# Editing a minibinder against ribosomal protein uL10

The target, bacterial large ribosomal subunit protein uL10: MDRASKHALVDNLSQTLKQQTLLVLTRQTGLDVGEAETLRHRAREAGASYRVVKNTLLKLALSRGEAEGLADHVSGPMGLSYSEDPIAAAKVSVDFAKEHKKFEVVAGFLDGNVLDAEGVKTLASLPSLDALRGQIVGLVVAPASGMVRTVSAPGAGLARLMQAYSEKK

The starting design, a 73-residue minibinder: SLEERYPGMSPEEAREMERIRQMLLAVLIAYIYISKVMIRELKAKGGARAEREVRAYTRVKNRFIAMKREAEA

Structure prediction before any mutation:
């Protein structure tokens, strides 16, 4: 690939990634063509996308945006899942990793924040966007304390965090 | 660094708190996202009731944003 073609690919990828709320870096050790196509199909159904990009080009594209912190996680055979919504790429990637030992979630970038693999798994465990809509409707009429309780509802770890923040000095 | 964010905690405790902070950020970002979607949908409908609801959901969204900024600090 000549220099002009590499530059155009990086520009295009960088522009695409800037439109996304969630980026998920994955690593695969020899996914076959059928497995890769299954992942691409599942991603499309969920409103996400999955791509394999050479590491040098991926690092360049990530470094041009807010996701520079994610570039430090690029090593070995990498893939990239992404979505405009904050959950879809995480759900599809985490679910696929449960079914395929050769595929692992490495890190993520969610609206300005770098997440480790556990953070991406937590994101994948969140309730559906429709369930989140219902919770937001309830908050319109609730006092501020209801917002804390609602944020904590997805898991016991979040309840622990909310308690810790109230005691933080 | 973890030491700066969680002074007086053991490395193990600081790492656990950091994992929990990342979970909180993920949850808040999802709520902010869906709030923005709901506001956009209401603005497209228009009308006096929709305008009142936009203002209410914007207040909720702004509170989530404030919580997110606190967790990022």

The site is largely helical. It includes the target's nonpolar Leu123, Leu132, Ile136, Val140, Met147, Val151 and Leu161, along with charged residues such as Asp111, Glu118 and Arg133. The binder meets it with its first and second helices.

Every structure and outcome here is a model's prediction, unverified by experiment. Each trial edits the best design so far, called the baseline, and is compared with it.

## Ile34Asp

Would Ile34Asp be a step backward for this binder? Yes, predicted binding worsens. Ile34, on the first helix, packs against the target's Arg133, but with aspartate the model cannot place the binder reliably. Although a carboxylate might seem a natural partner for arginine, the target's Leu129, Leu132 and Ile136 are also close, and these probably favor a nonpolar neighbor.

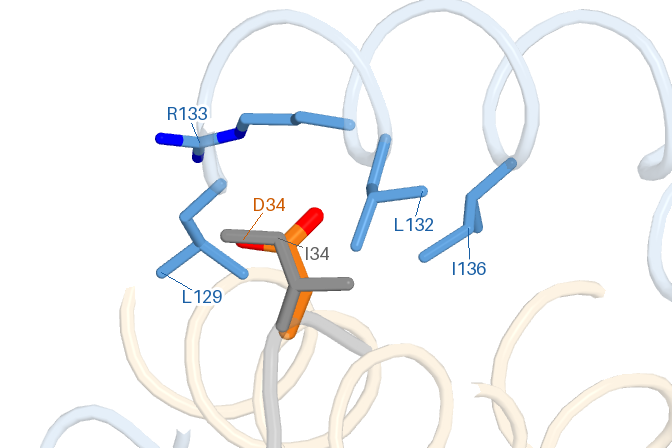
Ile34Asp near the target's Leu129, Leu132, Arg133 and Ile136, with the old side chain gray, the new one orange and target residues blue. In every panel, a dashed line is a polar contact in that particular model; only those that persist from model to model count as bonds in the text.

## Phe64Leu

Is Phe64Leu a help, a hindrance, or neither? Neither, the model suggests. On the second helix, Phe64 reaches the target's Ile136, Leu139, Met147 and Val151, while the smaller leucine keeps only Met147. The binder's Tyr31 picks up Leu139 and its Val60 picks up Ile136, which may compensate. Phe64 stays.

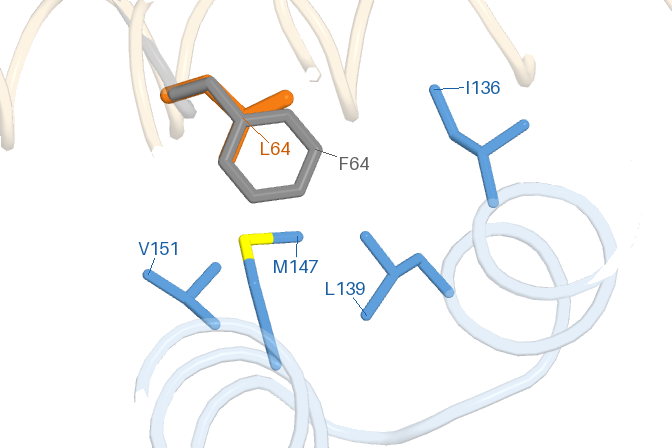
Phe64Leu beside the target's Ile136, Leu139, Met147 and Val151.

## Val54Ile

Is binding gained or reduced with Val54Ile? Neither; predicted binding is about the same. Neither side chain at this second-helix position makes steady contact with the target, so the extra carbon seems to have little to act on. The baseline stands.

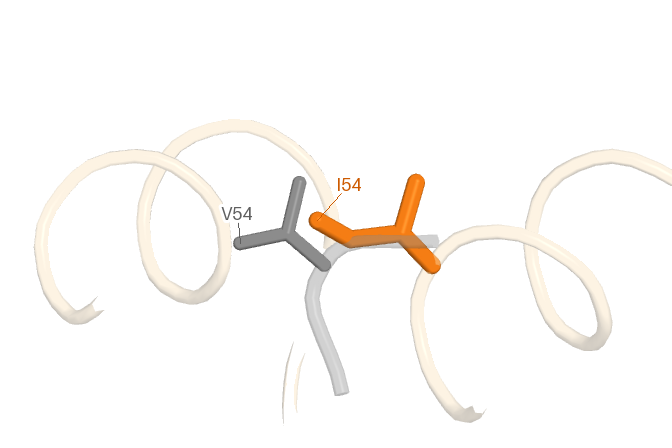
Val54Ile, with no target residue close enough to draw.

## Tyr31Phe and Tyr33Gln

Can you tell whether Tyr31Phe with Tyr33Gln improves affinity? Predicted affinity drops. In the baseline's first helix, Tyr31 packs against the target's Leu132, Ile136, Thr150 and Val151 and hydrogen-bonds to Gln135, while Tyr33 rests on Asp85 and Pro86. After the edits, the binder's position is uncertain. Losing the hydroxyl at 31, the ring at 33, or both could be responsible. Both tyrosines stay.

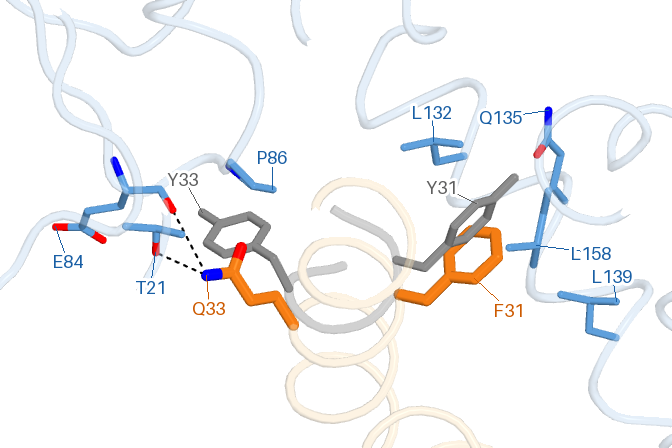
Tyr31Phe and Tyr33Gln near the target's Thr21, Pro86, Leu132, Gln135 and Leu139.

## Ala26Ile and Arg63Phe

Do Ala26Ile and Arg63Phe strengthen or weaken the complex? They do neither in the model. Ala26, on the first helix, touches the target's Leu123, and isoleucine extends to Leu110, Leu115, Gly119, Thr122 and Leu126. On the second helix, phenylalanine keeps Arg63's contact with Met147 and adds Ala144 and Val148. The contacts do not explain why broader packing brings no gain, and neither edit is kept.

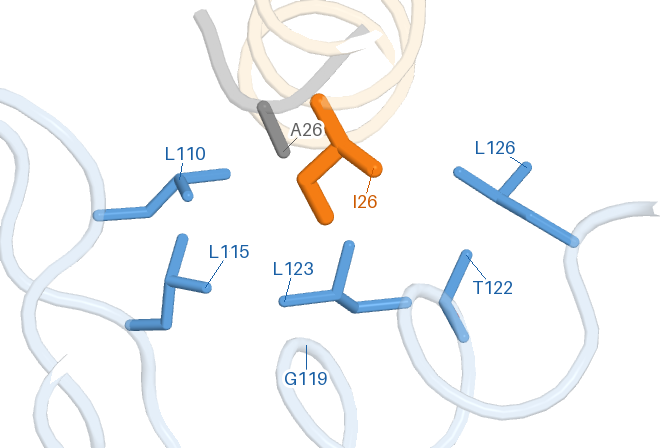
Ala26Ile among the target's Leu110, Leu115, Gly119, Thr122, Leu123 and Leu126.

## Met38Phe and Glu41Pro

Would Met38Phe with Glu41Pro be a step backward? Yes, predicted binding worsens greatly. Met38 lies against the target's Arg133 and Ile136, and Glu41 forms a salt bridge with Arg133. The edited binder finds no dependable placement. Proline removes the charge and may disrupt the first helix, while a rigid ring may fit less easily than methionine. The trial cannot separate these effects, and both edits are dropped.

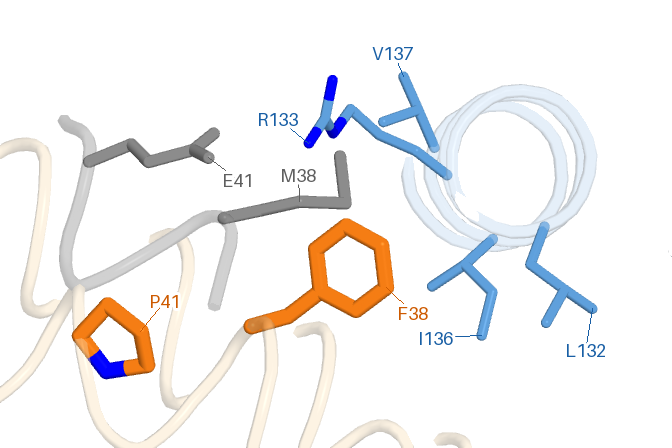
Met38Phe and Glu41Pro near the target's Leu132, Arg133, Ile136 and Val137.

## Ser35Leu

What is your verdict on Ser35Leu: help, hindrance, or neither? A help to predicted binding. Ser35, on the first helix, only grazes the target's Ile136, whereas leucine packs against it. Replacing a small polar group with a larger nonpolar one plausibly covers this hydrophobic surface better. Elsewhere, the binder's Met17 gains Tyr165, Lys168 and Lys169, while some packing is lost, including Leu28 against the target's Val151. This design becomes the baseline.

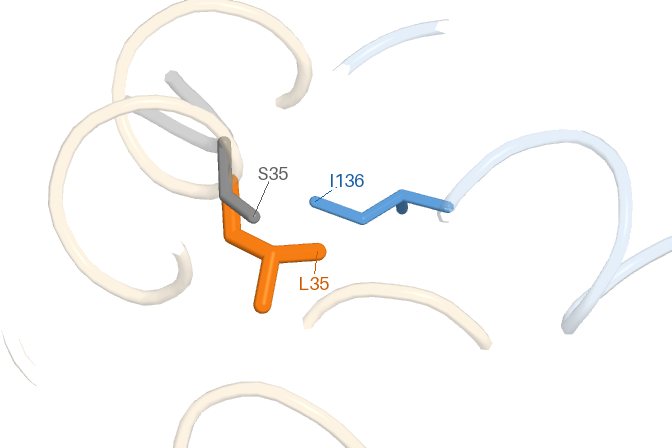
Ser35Leu beside the target's Ile136.

## Tyr57Phe

Is binding gained or reduced with Tyr57Phe? Reduced, according to the model. Both rings pack from the second helix against the target's Ile136 and Val140. Farther away, the binder's Met17 loses Lys169 and its Leu28 loses Leu158. The local contacts do not explain the decline. Tyr57 stays.

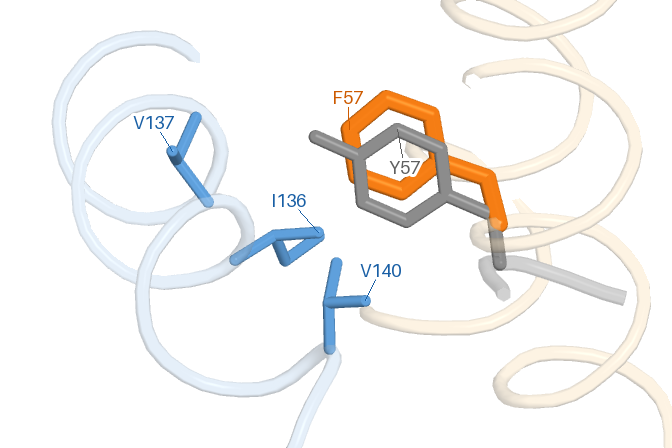
Tyr57Phe near the target's Ile136, Val137 and Val140.

## Ile29Glu and Lys68Tyr

Would you say that Ile29Glu with Lys68Tyr improves affinity? No, predicted affinity drops sharply. Ile29, on the first helix, packs against the target's Leu110 and Asp111, and Lys68, on the second, forms a salt bridge with Asp111. The model cannot settle on a complex for the variant. One edit puts a negative charge near that aspartate and the other removes its positive partner, so either could contribute. Neither is kept.

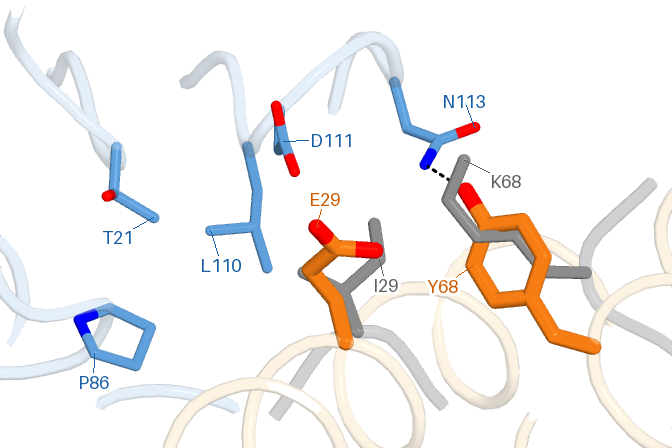
Ile29Glu and Lys68Tyr near the target's Thr21, Pro86, Leu110, Asp111 and Asn113.

## Ala30Gln and Glu41Leu

Do Ala30Gln and Glu41Leu strengthen or weaken the complex? They weaken it greatly in the prediction. In the first helix, Ala30 touches the target's Ile87 and Glu41 pairs with Arg133; after the edits, the binding arrangement is uncertain. Glutamine may crowd the space that alanine occupies, and leucine cannot make a salt bridge. Both trials that replace Glu41 fare badly, but neither isolates it. The baseline stands.

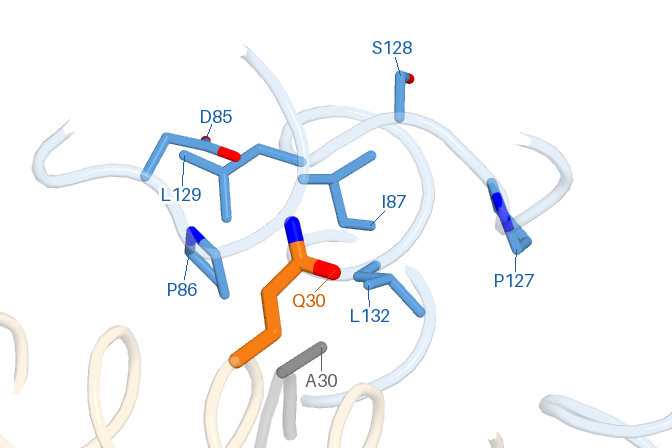
Ala30Gln near the target's Pro86, Ile87, Pro127, Leu129 and Leu132.

## Val60Leu

Would Val60Leu be a step backward? No, more like standing still for predicted binding. Val60, on the second helix, packs against the target's Met147, while leucine merely brushes Ile136 and Val140. The position seems to tolerate either nonpolar shape, and valine stays.

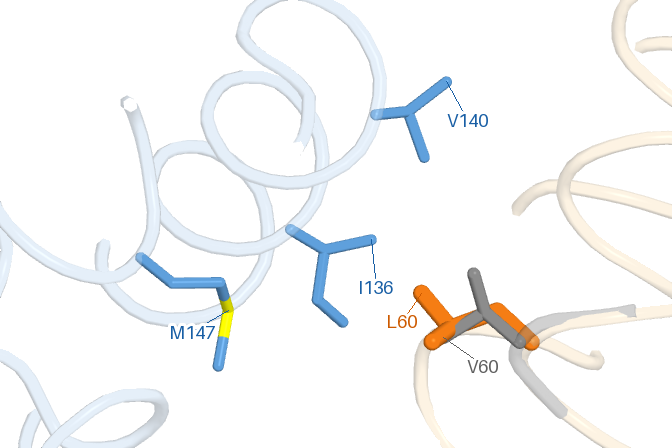
Val60Leu near the target's Ile136, Val140 and Met147.

## Tyr57Met

Does Tyr57Met count as a help, a hindrance, or neither? Neither, really, in the model. Methionine keeps tyrosine's contact with the target's Val140 and gives up Ile136. Since it holds level without a ring or a hydroxyl, neither feature seems essential, and the decline with phenylalanine remains unexplained. The edit is not kept.

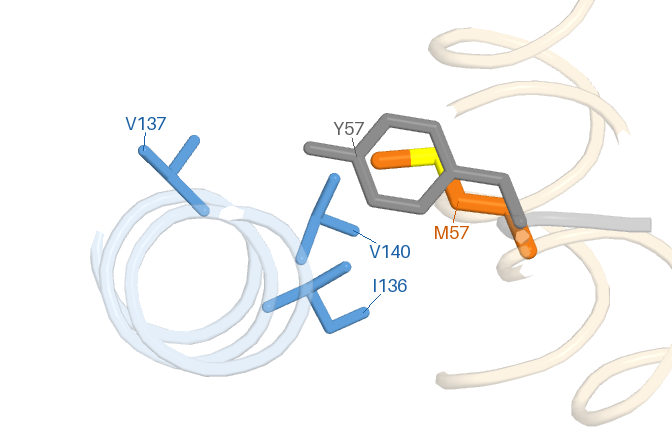
Tyr57Met near the target's Ile136, Val137 and Val140.

## Ala56Val

Is binding gained or reduced with Ala56Val? Neither; computed binding hardly changes. Ala56, on the second helix, just reaches the target's Val140, and valine packs against it. Meanwhile the binder's Ala30 loses Ile87, perhaps offsetting that addition. Ala56 stays.

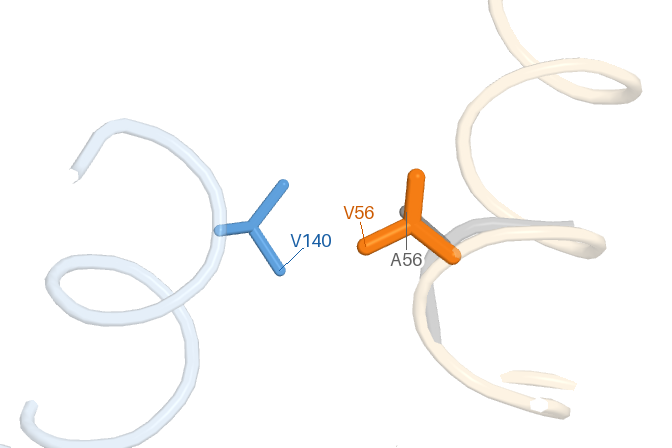
Ala56Val beside the target's Val140.

## Met23Arg and Ile65Val

Can you tell whether Met23Arg with Ile65Val improves affinity? Predicted affinity improves greatly. Met23, on the first helix, packs against the target's Thr122 and Leu161. Arginine keeps Thr122, leaves Leu161 and forms a salt bridge with Glu118. Position 65, on the second helix, has no steady target contact before or after.

The binder also shifts: its Gln22 gains Asp116 and Glu118, its Ala26 gains Gly119, and its Met17 leaves Tyr165, Lys168 and Lys169. The new charge pair is an appealing explanation, but Ile65Val could affect how the helices sit, and neither edit is tested alone. Both enter the baseline.

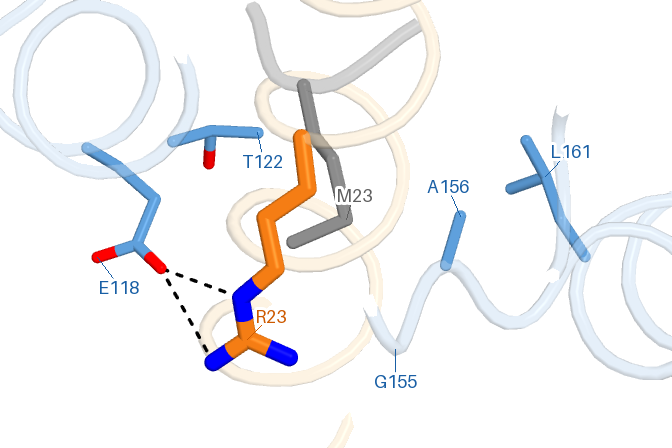
Met23Arg near the target's Glu118, Thr122, Gly155, Ala156 and Leu161.

## Ala30Lys

Does Ala30Lys strengthen or weaken the complex? It is predicted to weaken it greatly. Ala30 now lightly touches the target's Leu110, Leu123 and Leu126, and with lysine the model has no trustworthy placement for the binder. A long, charged side chain probably fits poorly among these leucines. This agrees with the glutamine trial, and here position 30 changes alone. Alanine stays.

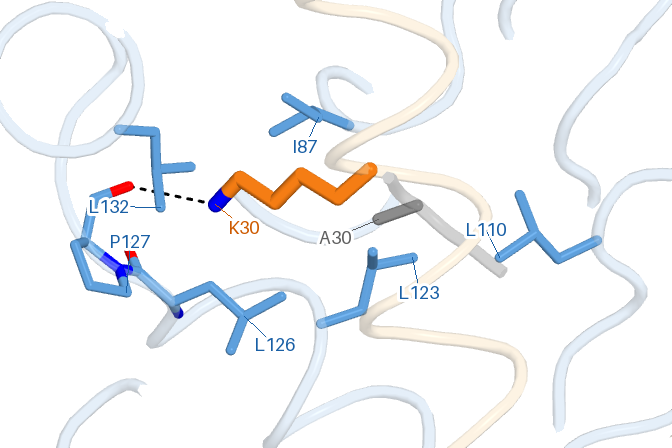
Ala30Lys among the target's Ile87, Leu110, Leu123, Leu126, Pro127 and Leu132.

## What this target wants

The best design carries Met23Arg, Ser35Leu and Ile65Val: SLEERYPGMSPEEAREMERIRQRLLAVLIAYIYILKVMIRELKAKGGARAEREVRAYTRVKNRFVAMKREAEA

It is predicted to bind far better than the start, and its interface is modelled with confidence.

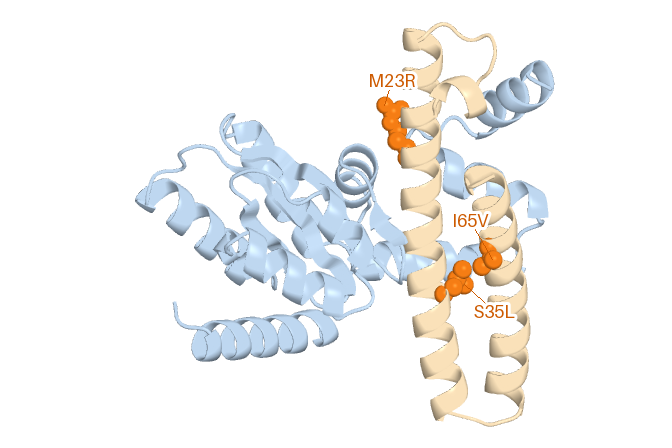
The final complex, with the target pale blue, the binder pale orange and side chains that differ from the start as orange spheres.

The predictions favor a nonpolar center. The binder's Ile34, Leu35 and Met38 gather around the target's Ile136, while Leu24, Val27, Leu28 and Phe64 meet Val151. Tyr31 joins this packing and hydrogen-bonds to the target's Gln135, and Tyr33 hydrogen-bonds to Thr21. Position 30 appears to need a small side chain.

Around that center, the favored design matches charges: the binder's Arg23 with the target's Glu118, Glu41 with Arg133, Lys36 with Asp111, and Glu16 with Arg160. No trial isolates the value of any of these pairs.

The second helix appears more forgiving, accepting the nonpolar substitutions at 54, 56, 60 and 64 without gain, and methionine at 57. The predictions argue against aspartate at 34, long polar side chains at 30 and phenylalanine at 57. From paired edits, they also suggest caution about disturbing Tyr31 and Tyr33, Met38 and Glu41, or Ile29 and Lys68. Extra contacts do not always improve predicted binding, and the clearest gain from a single edit comes from replacing a small polar residue with leucine beside the target's Ile136.